Biochemist: The target is a bacterial carboxymuconolactone decarboxylase-like domain-containing protein, with this sequence: MTLDRRTIIAGAATLPLATEGQARAPEDRYARGLAQLEKVSGPHGEAVIQSLNDIAPDLGRYIVEFAYGDVFARPGLDLKTREIATVAALTAMGNARPQLKVHMKAAMRVGVSPTELIETILQMIPYAGFPSALNAVAVAREVFAEP

The starting minibinder is: DDDDDEASFLSLLAQLARLGRRVMEKYPGASGKARNRWYKMLFYLVRNRDNFPSDDDVIEEALKRIKEIAQGFGLSDEDFEELLSEFRELVAAA

Computed backbone of the complex, before any changes:
Amino acid sequence: MTLDRRTIIAGAATLPLATEGQARAPEDRYARGLAQLEKVSGPHGEAVIQSLNDIAPDLGRYIVEFAYGDVFARPGLDLKTREIATVAALTAMGNARPQLKVHMKAAMRVGVSPTELIETILQMIPYAGFPSALNAVAVAREVFAEP
Amino acid sequence: DDDDDEASFLSLLAQLARLGRRVMEKYPGASGKARNRWYKMLFYLVRNRDNFPSDDDVIEEALKRIKEIAQGFGLSDEDFEELLSEFRELVAAA
């Protein structure tokens, strides 16, 4: 059996190249990002984005498209693992308390337990020290006190 | 299939986002509240995705909200019907 050039060319033309190109368009990244943001953060994430529309709407768009559409939507880690990594990074930075609080709530939304949040904070002590961990525990206390 | 349903919903959401950008470009003097209501509509559709029996029900909800939002952009009834016609063509072509 011999494949001719039309069959080979037609097969190559049906590769998902055009579909992937549309998936990378700003509107496709935005839609994927909205779906991921809602799944991870829900109303708290929406509130952050809406709060930026009057002063820095492009920052809100970058958060939706890049952070959620391009990074959080990647299949290589599940959302629980991604939120544990995010809480760890923000704990270690020590200077992003509002974002740490949002992400602790998001972590619990996607299945991270209060025990796992505390373990995540404790894991950062060797690398970020006790002051950053103490600040993160204070944030966790606020999160656990909310309904 | 769940993957096909998600892809179909995301395609619809992308078309609504594209339409919103075109409307905002065409009517740049619209109120900030009207612009923010477009984003709020998108969040509402995503949040309530599982409450809609089909993509047709999502489209009907979107059309209802678009009419309310379009009044904030200052669209005439004629301009609004043109907007709806463009949206329906985009959805039908997808």

Structural biologist: All structures and outcomes here come from comparing computed models, and none is measured.

Biochemist: Is the combination of binder edits L13->F, Y39->E and R47->E favourable or unfavourable?

Structural biologist: Strongly unfavourable, by prediction, with no reliable pose. Binder L13 touches target A31 and L34, Y39 meets target Y30 and N53, and R47 forms salt bridges with target E38 and E46. Glutamate at 47 could turn attraction into repulsion, though no edit is isolated.

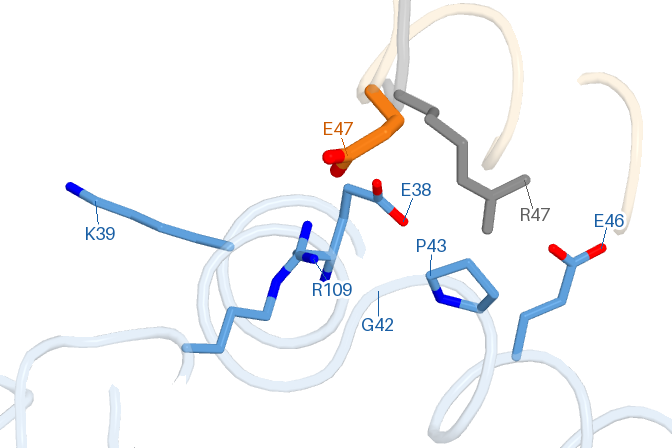
R47->E laid onto the earlier pose near target E38 and E46, with the old side chain gray, the new one orange and target residues blue. In every panel, a dashed line is a polar contact in that particular model; some don't hold up in repeat predictions, and the text doesn't count them.

Biochemist: True or false: L42->V strengthens binding.

Structural biologist: False; predicted binding is far weaker, and the placement becomes uncertain. Binder L42 rests against target L34, and the shorter valine probably cannot maintain that hydrophobic contact.

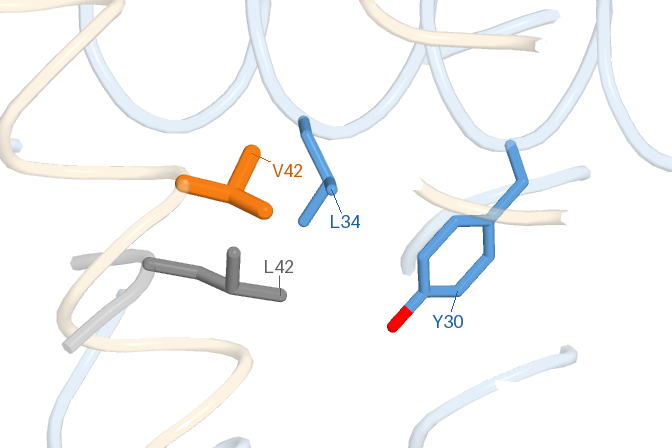
L42->V beside target Y30 and L34.

Biochemist: How does A14->R compare with the current lead?

Structural biologist: It is expected to bind much more weakly, with no settled pose. Binder A14, in the first helix, lies against target E27 and D28. Arginine suits their charge but may be too bulky for the space.

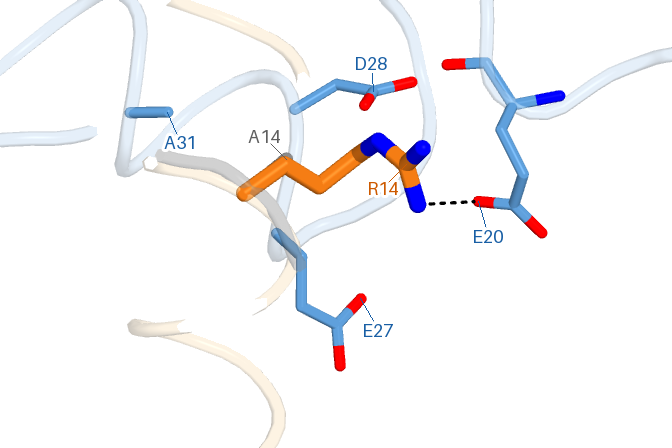
A14->R near target E27, D28 and A31.

Biochemist: Are L13->T, N36->R and F43->H favourable together?

Structural biologist: Very unfavourable in the model, which cannot place the binder convincingly. Binder N36 hydrogen-bonds to target N53, while F43 covers target L34, L37, E46 and I49. That bond may be lost, and making 13 and 43 more polar may compound the damage.

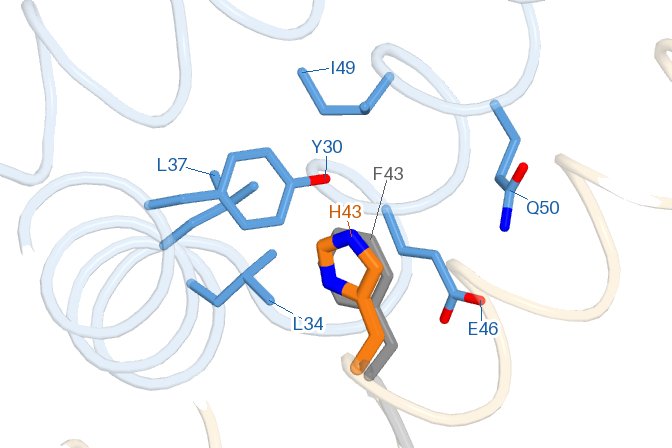
F43->H laid onto the earlier pose near target L34, L37, E46 and I49.

Biochemist: True or false: F43->Y with R47->H improves binding.

Structural biologist: False; computed binding falls sharply, without a dependable pose. Tyrosine brings a hydroxyl to a largely hydrophobic patch, and the shorter, mostly neutral histidine is unlikely to preserve the salt bridges to target E38 and E46.

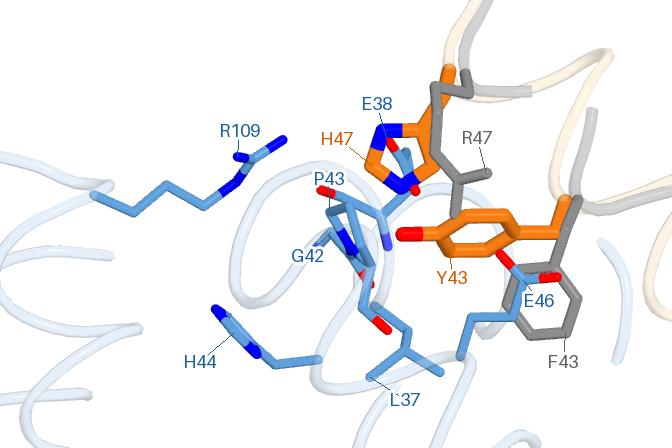
F43->Y and R47->H laid onto the earlier pose near target L37, E38 and E46.

Biochemist: How does a candidate with A14->N, A17->H and F43->N bind?

Structural biologist: More weakly than the current lead, the prediction says, and its position is unclear. Both binder alanines touch target E27, so larger residues may crowd it. Asparagine at 43 also offers target L34 and L37 little nonpolar surface.

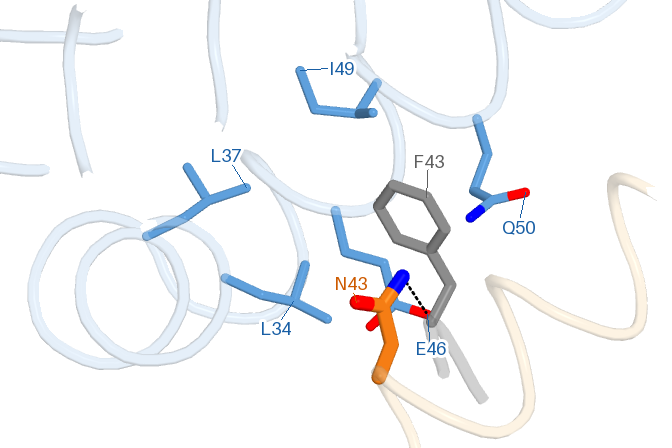
F43->N near target L34, L37 and I49.

Biochemist: Favourable or unfavourable: L10->F, R18->Q and F43->D?

Structural biologist: Predicted to be highly unfavourable, with no trustworthy pose. Binder L10 only grazes target A31, R32 and A35, and R18 lies against target E27. Aspartate at 43 is a plausible culprit, putting negative charge beside hydrophobic residues and target E46.

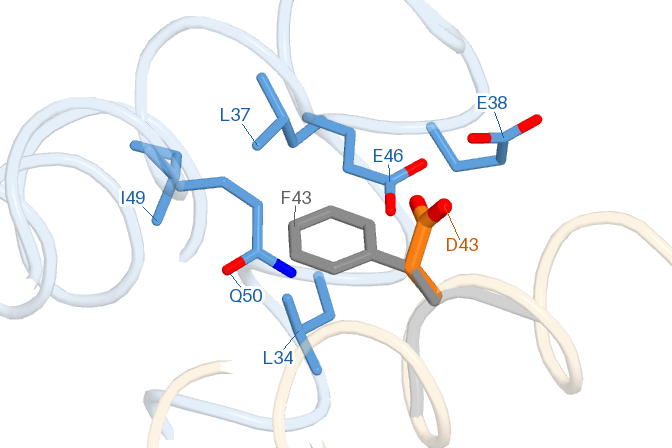
F43->D laid onto the earlier pose near target L34, L37 and E46.

Biochemist: True or false: R18->F plus R21->H tightens binding.

Structural biologist: False; modelled binding is far weaker and the arrangement unresolved. Both binder arginines meet target E27, R21 through a salt bridge. Losing those charges may outweigh any relief of repulsion between R21 and target R61.

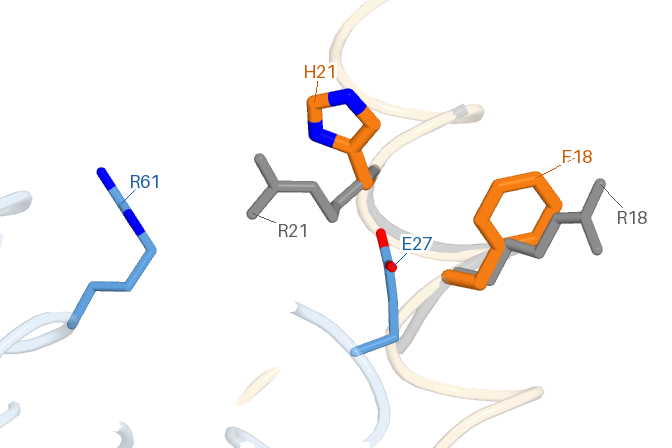
R18->F and R21->H laid onto the earlier pose near target E27 and R61.

Biochemist: Compare L13->F, A17->S and Y39->F with the current lead.

Structural biologist: Weaker binding is predicted, with no firm pose. The edits add bulk beside target A31 and L34, add a hydroxyl beside target E27, and remove one near target Y30 and N53. Their effects cannot be separated here.

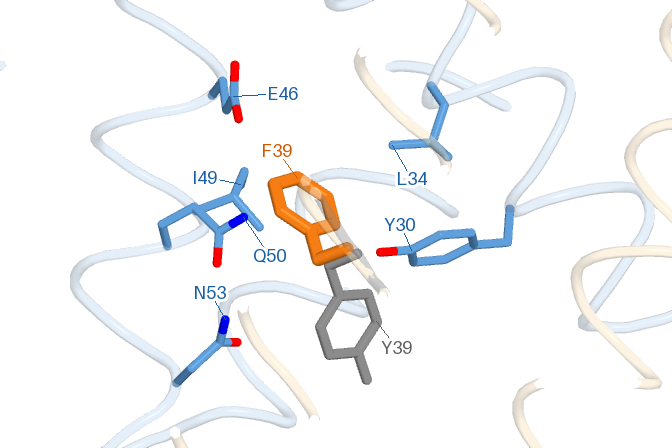
Y39->F laid onto the earlier pose near target Y30, L34 and N53.

Biochemist: Are L10->F and N36->H favourable as a pair?

Structural biologist: Markedly unfavourable, as computed, leaving the placement in doubt. Histidine may not reproduce binder N36's hydrogen bond to target N53, or phenylalanine may fit poorly near target A31.

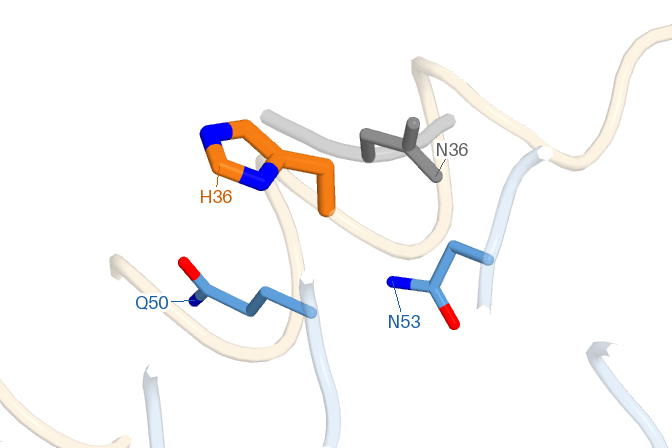
N36->H beside target Q50 and N53.

Biochemist: True or false: A14->M, F43->W and R47->K strengthen binding.

Structural biologist: False; expected binding is much weaker, and no clear pose emerges. Lysine keeps the charge facing target E38 and E46, but has different reach. Methionine and tryptophan both enlarge existing contacts, so crowding is possible.

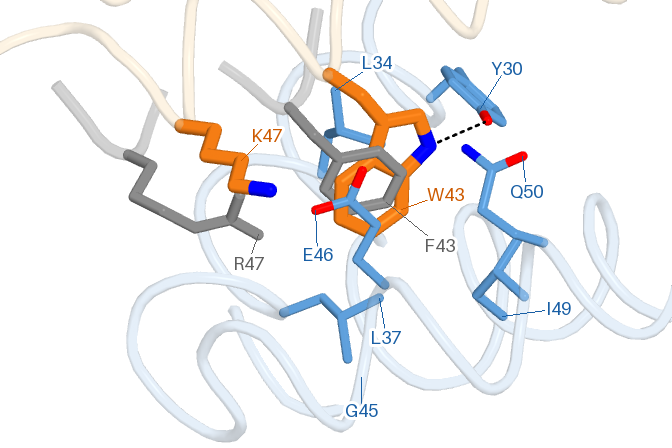
F43->W and R47->K near target L34, L37 and E46.

Biochemist: How does Y39->F alone compare?

Structural biologist: It is predicted to bind far more tightly and becomes the current lead. The pose shifts, and the ring leaves target Y30 and N53 for target L34, E46, I49 and Q50. Shedding the hydroxyl probably lets it settle into this more hydrophobic site. Binder A17 gains target Y30, while F43 trades target L34 for E38 and G42. The earlier loss with Y39->F therefore seems to involve L13->F, A17->S or both.

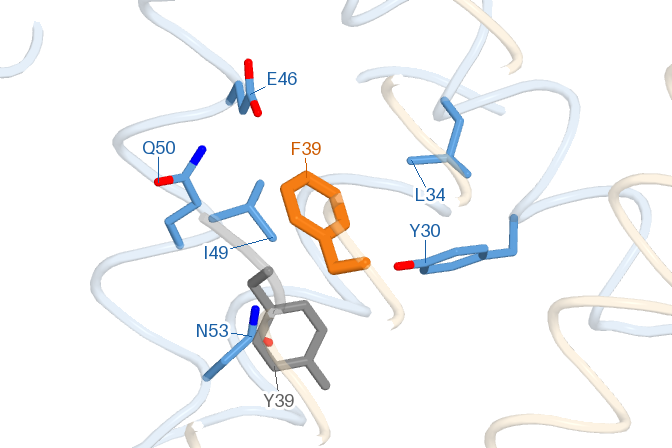
Y39->F among target Y30, L34, I49 and N53.

Biochemist: On that background, are Q15->R, R37->D and F43->M favourable?

Structural biologist: Favourable, by prediction, so all three carry forward. Binder positions 15 and 37 make no lasting target contact before or after. Position 43 goes from touching target L37, E38, G42 and E46 to touching L34, E38 and E46. The pose moves again, and binder N36 gains a hydrogen bond to target Q50's backbone. Flexible methionine may fit better beside F39, but it cannot be credited alone.

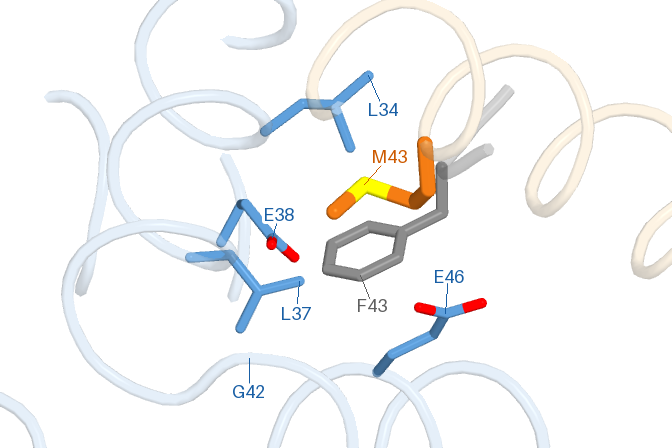
F43->M near target L34, E38 and E46.

Biochemist: True or false: L13->F, A17->M and F39->N improve binding.

Structural biologist: False; predicted binding drops steeply, and the pose becomes unreliable. Binder F39 now contacts target L34, L37, E46, I49 and Q50, a surface that small, polar asparagine would struggle to cover. The other edits may crowd target A31 and Y30.

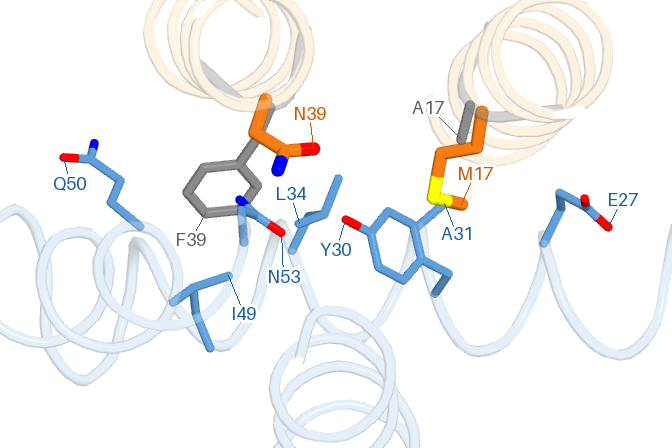
F39->N and A17->M laid onto the earlier pose near target Y30, L34 and I49.

Biochemist: How does A14->G with R22->E compare?

Structural biologist: It binds more tightly in the model and takes over as the current lead. Binder A14 sits against target D28, whereas glycine merely brushes target D28 and A31. Binder L10 gains target R32, perhaps because the helix can approach more closely. Position 22 has no persistent target contact either way, although its charge reversal could contribute.

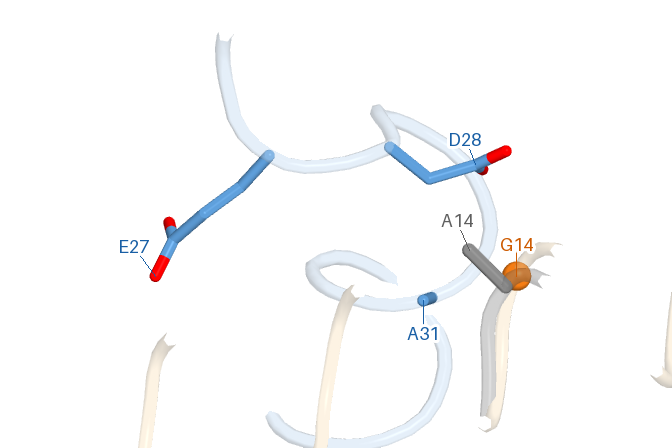
A14->G near target E27, D28 and A31.

Biochemist: Is G32->A with F80->L favourable or unfavourable?

Structural biologist: Neither; the prediction looks neutral, so the current lead stays. Alanine turns binder G32's faint contact with target N53 and D54 into a fuller one, without evident gain. Binder position 80 remains out of steady contact.

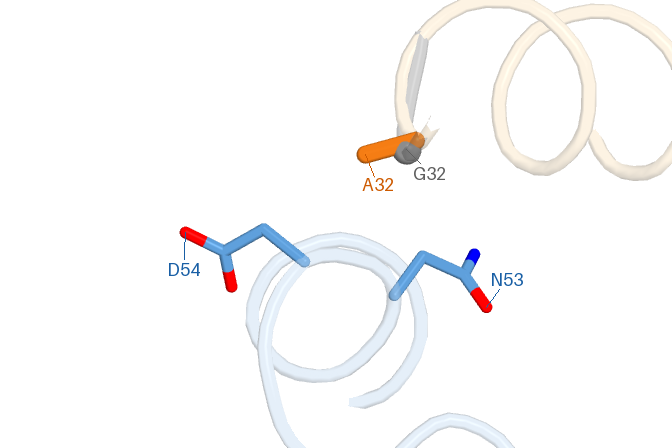
G32->A beside target N53 and D54.

Biochemist: True or false: R18->P and N36->I strengthen binding.

Structural biologist: False; computed binding is far weaker. Binder R18's salt bridge with target D28 disappears, and proline, which can disrupt a helix, just skims target A12. Isoleucine still touches target Q50 but loses the hydrogen bonds to its backbone and to target N53. As the pose shifts, binder L10 loses target E27 and R32, and L13 loses target L34.

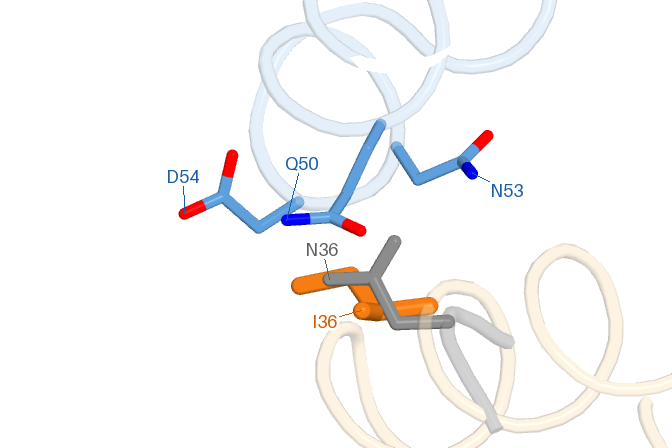
N36->I near target Q50 and N53, with the old binder laid onto the new pose.

Biochemist: How does the candidate with G32->A, M41->L and L63->K bind?

Structural biologist: More weakly than the current lead, according to the model. Binder position 32 goes from grazing target N53 and D54 to resting on D54. Binder M43 gains target L37, but F39 loses it, L10 loses target R32, and N36 loses its bond to target Q50's backbone. Neither 41 nor 63 steadily contacts the target, so any effect of theirs is presumably indirect.

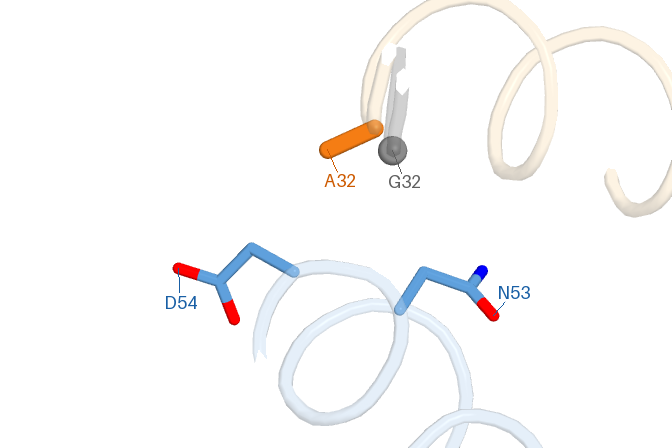
G32->A near target N53 and D54.

Biochemist: Which design is best overall?

Structural biologist: The one carrying A14->G, Q15->R, R22->E, R37->D, Y39->F and F43->M, predicted to bind far better than the start, with a confidently modelled interface: DDDDDEASFLSLLGRLARLGREVMEKYPGASGKARNDWFKMLMYLVRNRDNFPSDDDVIEEALKRIKEIAQGFGLSDEDFEELLSEFRELVAAA

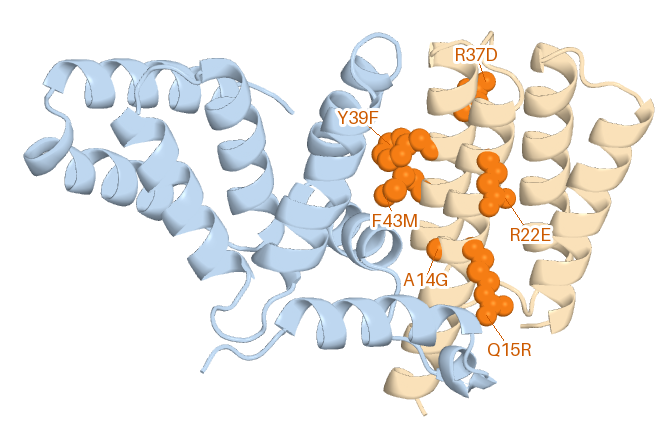
The final complex, with the target pale blue, the binder pale orange and side chains that differ from the start as orange spheres.

Biochemist: What does this target want from a binder?

Structural biologist: The predictions favor hydrophobic coverage of target L34 by binder L13, F39, L42, M43 and V46. The clearest preferences are phenylalanine over tyrosine at 39 and leucine over valine at 42. In the first helix, they favor small residues at 14 and 17, with L10 reaching target A31 and R32.

Around that core, the best model pairs binder R18 with target D28 and R47 with target E46, while N36 hydrogen-bonds to target Q50 and N53. Binder R35 and K40 add contacts with target P57 and Q50, respectively.

The predictions argue against arginine at 14. More tentatively, since these edits came in groups, they discourage phenylalanine at 10 or 13, polar residues at 39 or 43, and replacing R18, N36 or R47.